# Designing a minibinder for a CARD domain-containing protein

The target is a CARD domain-containing protein from *Amphimedon queenslandica*.

Target sequence: MNYATLVDAITNNLYRVTNGLYAKGLIPMETVSHIQTANAISDIVKSGQLMSVLQKQLEASSTPEQYLTEVCHILINQQHRTLTDIATSILHQLGKSKLVNVGSHTALPSPLHDESKAPVTNRR

Starting binder: SEEEDEEEFEEVLRELAGGELRRPLRRFEREYRAQSPASRRLFRPIARLLIAMGRVVLRRRRR

In silico complex, binder last:
């Protein structure tokens, strides 16, 4: 029974989750466009593709702990017990119980040094 | 396969030994193995995502 609920929770919220992830800068526009326009692919397959993109983006992220924090919030929003337990445990281990601007955001002094000129993404 | 996914879960569980993640990850693995073939199409990507998330936690501690 819980397995059907997990699938339903993610798949029924696919487009909302996709848009939220994009608004937070967690997935590229290409992923959003694919999910919104690939009519020959079922929503469950699209949901799996979305999860795979999250995995790859997390592994490629220059700020993996911050990226992980946002993903955990998305998982909690699925309201599935097992995912919530995992996500909250990860957040506790990262020490991210509250989003507070710590030092690096005080004046935007360039805490991340490759976000703007990342030649990897400028093929657009 | 599902057997490769189960092996990856056991590896992450072992590396996170004693942490708060062990019980919920084990519960997820059991639920995953009980899935129908159609439902597994979503659960494998979720499993791989959870594994990647666990490795970020481990890397933070190791580093």
């Amino acid at each position: 029974m819980n397995y059907a609920t997990l699938v339903d929770a993610i798949t029924n919220n696919l487009y909302r989750v996709t848009n939220g992830l994009y608004a937070k800068g967690l997935i590229p526009m290409e992923t959003v466009s694919h999910i919104q326009t690939a009519n020959a692919i079922s929503d469950i397959v699209k949901s799996g593709q979305l999860m795979s993109v999250l995995q790859k983006q997390l592994e490629a992220s220059s700020t993996p702990e911050q990226y992980l924090t946002e993903v955990c919030h998305i998982l909690i929003n699925q309201q599935h017990r097992t995912l919530t337990d995992i996500a909250t445990s990860i957040l506790h281990q990262l020490g991210k119980s509250k989003l507070v601007n710590v030092g690096s955001h005080t004046a935007l002094p360039s805490p991340l040094h490759d976000e703007s000129k990342a030649p990897v993404t400028n093929r657009r | 396969s599902e057997e490769e996914d189960e092996e990856e879960f056991e590896e992450v569980l072992r590396e996170l030994a004693g942490g708060e993640l062990r019980r919920p990850l084990r519960r997820f693995e059991r639920e995953y193995r009980a899935q129908s073939p159609a439902s597994r199409r979503l659960f494998r990507p979720i499993a791989r995502l959870l594994i990647a998330m666990g490795r970020v936690v481990l890397r933070r501690r190791r580093r």

Every structure and outcome here comes from computation, and none from a laboratory measurement.

## The binder's second helix

What does E31R, a charge reversal in helix 2, do to the starting binder? It is computed to be unfavorable. Glu31 hydrogen-bonds to target Thr82, whereas arginine lies against target Tyr3. Binder Leu42 and Ile46 also lose some packing, so the cost may not be local. The starting design remains the template, the best design so far.

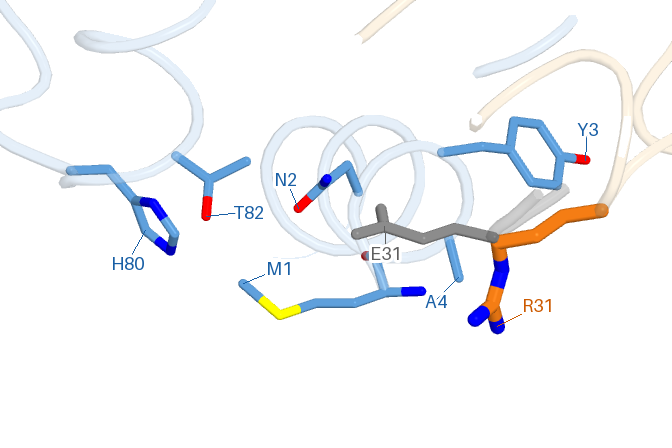
E31R near target Tyr3 and Thr82, with the old side chain gray, the new one orange and target residues blue. In every panel, a dashed line is a polar contact in that particular model; the text goes by what most predictions agree on, which may be fewer bonds.

What about P24H, earlier in that helix? This mutation is computed to be strongly favorable and becomes the template. Histidine touches target Asp85 and Ile86, just as proline does. Elsewhere the binder gains and loses packing, and gives up a salt bridge to target Asp85 and the Thr82 hydrogen bond. The contacts do not explain the gain, though removing a proline may steady the helix.

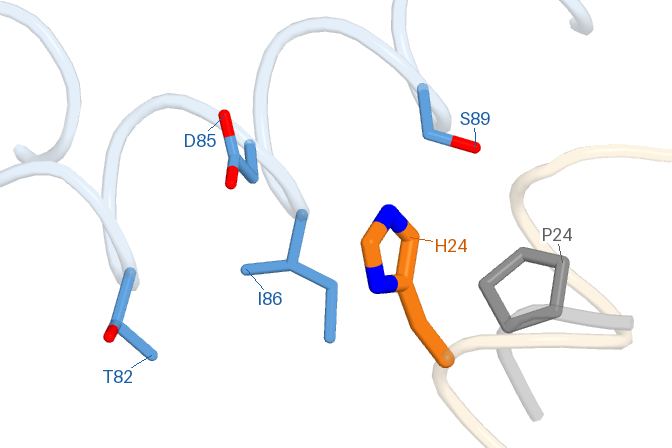
P24H beside target Asp85 and Ile86.

## Across helices 2 and 3

Does L49I, in helix 3, matter? The swap is computed to be neutral, and the template keeps leucine. Both isomers pack against target Met51, Leu54 and Gln55, suggesting that their branching matters little here.

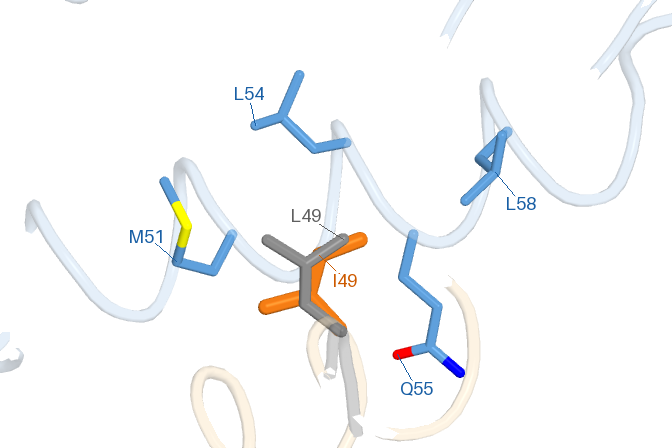
L49I with target Met51, Leu54 and Gln55.

How does E31K fare? Lysine is computed to be unfavorable and is dropped. In this template Glu31 only grazes target Asn2, so there is little direct contact to lose. Lysine settles on target Tyr3, while binder His24 loses target Ile86 and binder Ile46 loses target Ile10. Those more distant losses may be the cost.

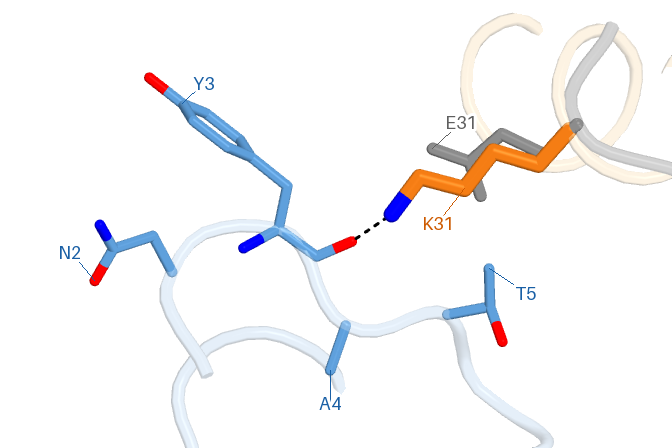
E31K near target Asn2 and Tyr3.

What happens when helix 3 takes L42F and L50Q together? The pair is computed to be strongly unfavorable and is discarded. In the template, Leu42 skims target Ile44 and Val45, and Leu50 rests on target Leu6. The variant has no reliable predicted placement. A polar glutamine may suit Leu6 poorly, or phenylalanine may be too bulky, but the effects cannot be separated.

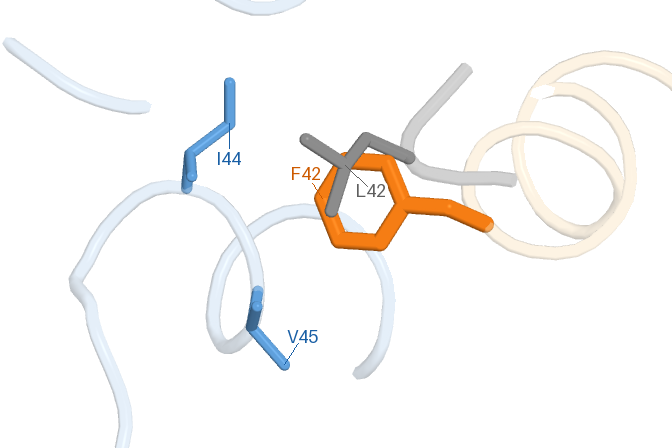
L42F beside target Ile44 and Val45.

And R48K, in the same helix? It is computed to be neutral, so arginine stays. Both side chains are long and positive, and both lie against target Gln55.

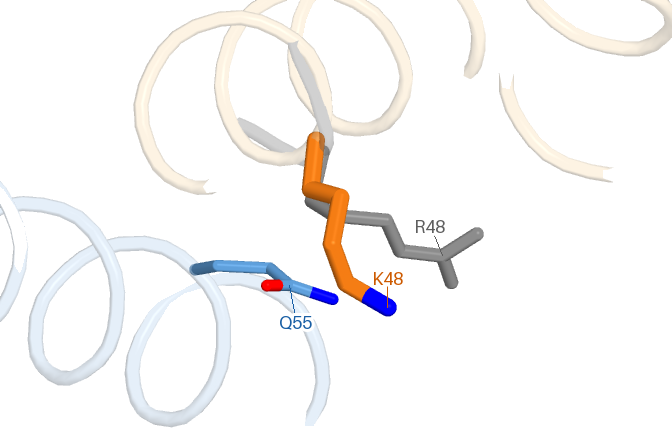
R48K beside target Gln55.

What does E31T bring to helix 2? Threonine is computed to be unfavorable and is not kept. It replaces the faint contact with target Asn2 by packing on target Tyr3 and hydrogen-bonding to its backbone. These added contacts do not explain the loss, but threonine is uncharged, so positive charge cannot account for every setback here.

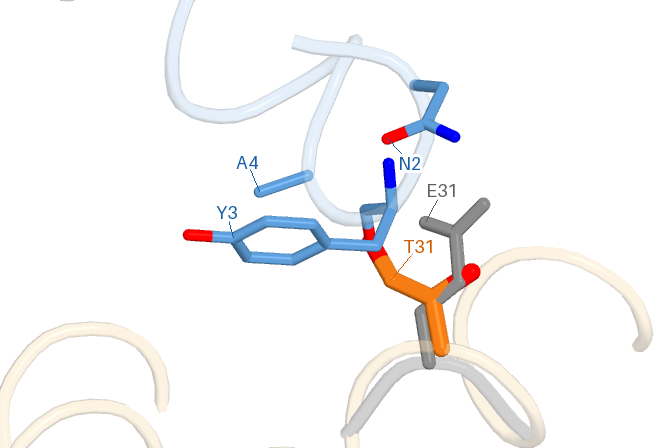
E31T with target Asn2, Tyr3 and Ala4.

What follows from L21E, also in helix 2? The mutation is computed to be strongly unfavorable, and leucine stays. Leu21 packs against target Ser89, Ile90 and Gln93, and with glutamate the binder can no longer be placed with confidence. Burying a charge beside Ile90 is probably costly.

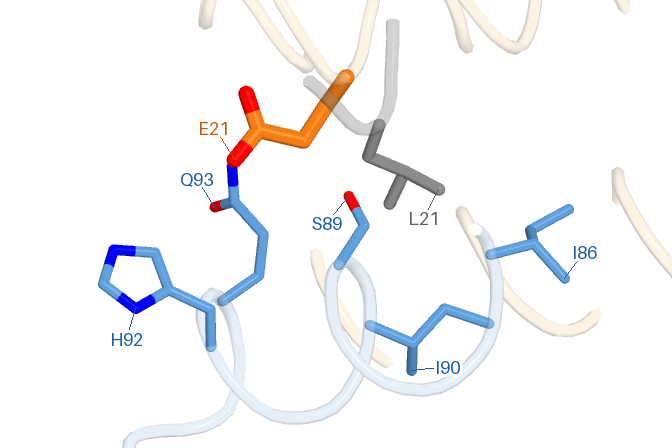
L21E, laid onto the earlier design's pose, near target Ser89, Ile90 and Gln93.

How does helix 3 respond to I46V? The effect is computed to be neutral, leaving the template unchanged. Valine, one carbon smaller, keeps target Leu6, Val7 and Met51 but no longer reaches Ile10. That one contact appears dispensable.

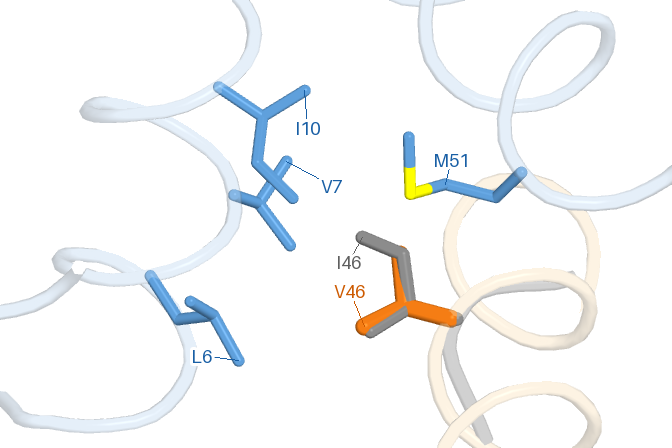
I46V among target Leu6, Val7, Ile10 and Met51.

## The far end of helix 3

What is the effect of R60V? It is computed to be favorable and joins P24H in the template. Arg60 forms a salt bridge with target Glu65 and a hydrogen bond to the backbone of target Leu94. Valine gives up both but still packs against the two residues. Perhaps a compact nonpolar group is enough here, since exposed polar bonds compete with water and a flexible arginine is costly to immobilize.

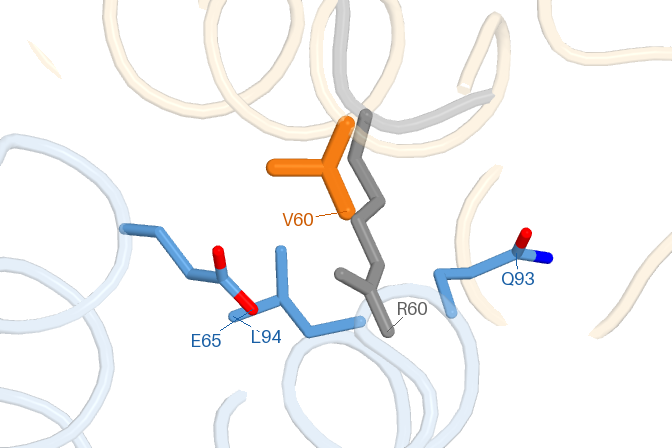
R60V with target Glu65 and Leu94.

What about V56G, one turn earlier? Glycine is computed to be unfavorable, so Val56 stays. Valine fits against target Leu58, Pro64 and Leu68, while glycine only brushes Leu68. Other binder residues gain a little packing, apparently too little to make up for the uncovered hydrophobic patch. Glycine may also loosen the helix.

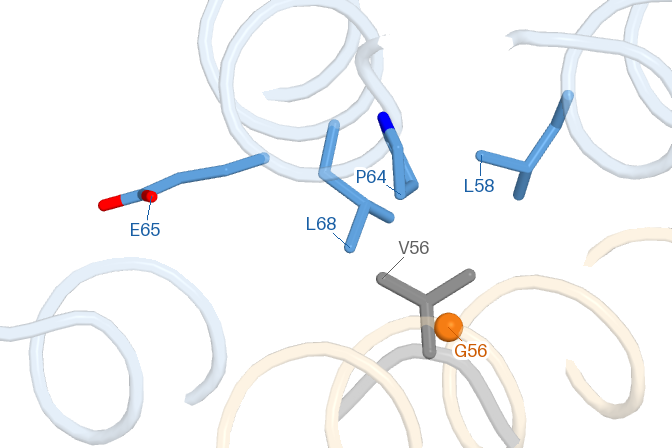
V56G with target Leu58, Pro64 and Leu68.

## The start and middle of helix 3

How do F43W and A52K do together? This variant is computed to be unfavorable, and neither mutation is kept. Tryptophan retains phenylalanine's contact with target Val7. Lysine packs on target Gln55 and Glu59, which alanine hardly reaches, and forms a salt bridge with Glu59. The contacts do not explain the decline, and either mutation could be responsible.

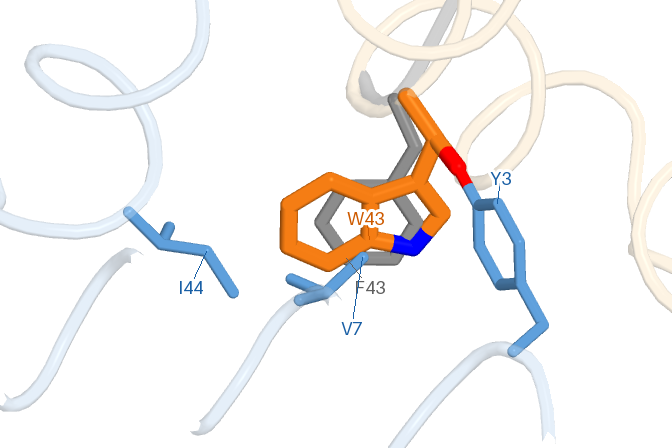
F43W near target Tyr3, Val7 and Ile44.

What about combining I46F and L49F? Together they are computed to be favorable, and both enter the template. Phe46 keeps target Leu6, Val7, Ile10 and Met51 and adds Ser47, while Phe49 keeps target Met51, Leu54 and Gln55. Binder Glu31 now hydrogen-bonds to target Thr5, and binder Phe43 gains target Ala4. The larger rings plausibly fill this mostly hydrophobic surface better, though neither can be credited alone.

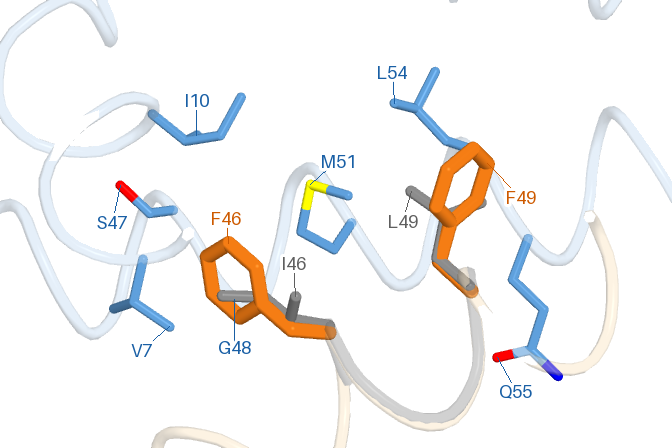
I46F and L49F with target Val7, Ile10, Ser47, Met51, Leu54 and Gln55.

## Helix 2 and the following loop

What do E20R and E31R do together in helix 2? The pair is computed to be neutral and is not adopted. Arg20 keeps Glu20's packing on target Ser89 and adds hydrogen bonds to target Thr88 and the Asp85 backbone. Arg31 touches target Thr5 but loses Glu31's hydrogen bonds to it and its packing on target Ala4. A gain could be masking a loss.

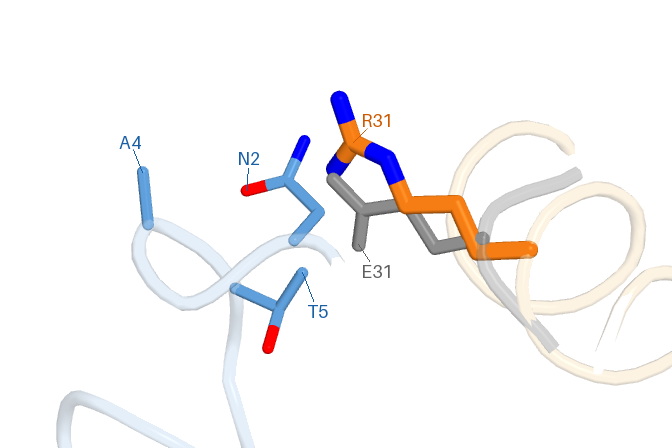
E31R near target Asn2, Ala4 and Thr5.

What does E31R do alone in this template? It too is computed to be neutral, and Glu31 stays. The hydrogen bonds to target Thr5 again give way to simple packing, so they seem inessential. The same mutation is unfavorable in the starting design, where arginine meets target Tyr3 instead, which suggests that its effect depends on the surrounding interface.

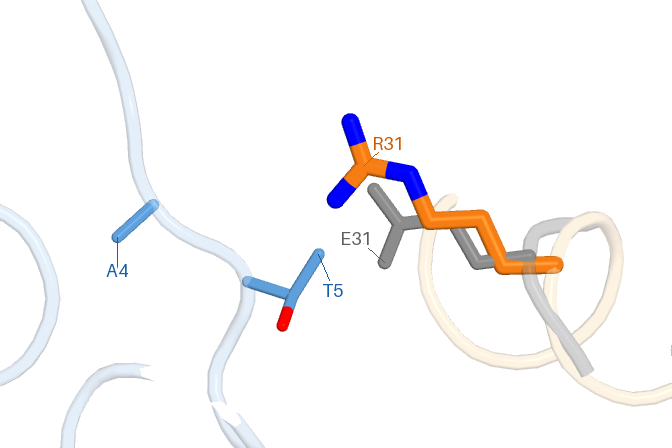
E31R beside target Ala4 and Thr5.

And E20R alone? Here as well the computed effect is neutral, so the template stands. Arginine again adds hydrogen bonds to target Asp85 and Thr88, without evident benefit. The double mutation therefore seems to combine two indifferent changes, with no cancellation needed.

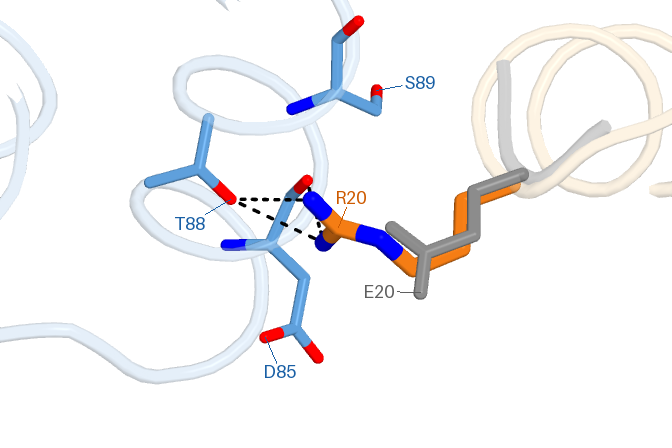
E20R with target Asp85, Thr88 and Ser89.

What about Q35M, in the loop after helix 2? Methionine is computed to be neutral and is not carried forward. It trades glutamine's hydrogen bond to the target Asn2 backbone for a glancing contact with target Ala4. Small gains and losses elsewhere apparently balance.

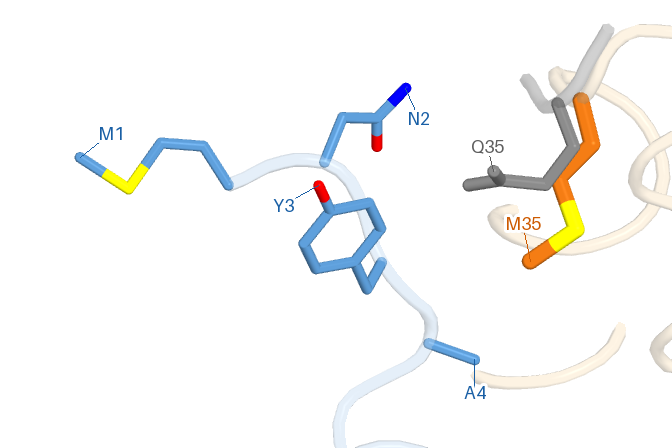
Q35M near target Asn2 and Ala4.

## The whole interface

The best design carries P24H, I46F, L49F and R60V. It is computed to be strongly favorable relative to the start, with a confidently predicted interface.

Final binder: SEEEDEEEFEEVLRELAGGELRRHLRRFEREYRAQSPASRRLFRPFARFLIAMGRVVLRVRRR

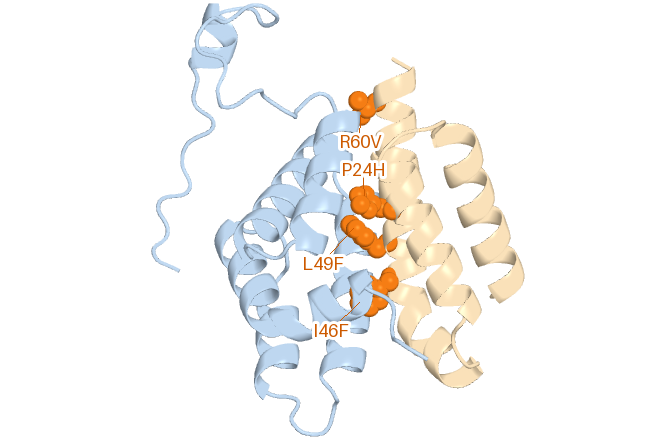
The final complex, with the target pale blue, the binder pale orange and side chains that differ from the start as orange spheres.

So what does this target want? The predictions favor a nonpolar face along binder helix 3. Phenylalanines at 46 and 49, as a pair, suit the target surface formed by Leu6, Val7, Ile10, Met51 and Leu54. Val56 covers target Leu58, Pro64 and Leu68, and valine is preferred to arginine at 60, beside target Leu94. Binder Phe43, Leu50 and Met53 extend this face, though none is tested alone.

On helix 2, the predictions favor leucine at 21, against target Ile90, and histidine over proline at 24, against target Asp85 and Ile86. Positions 20, 35 and 48 tolerate the substitutions tried, while nothing tried at 31 improves on glutamate.

They argue against a negative charge at 21, glycine at 56, and the pairs L42F with L50Q and F43W with A52K. Extra hydrogen bonds or salt bridges bring no computed gain in the variants that add them alone, so hydrophobic fit appears the better guide.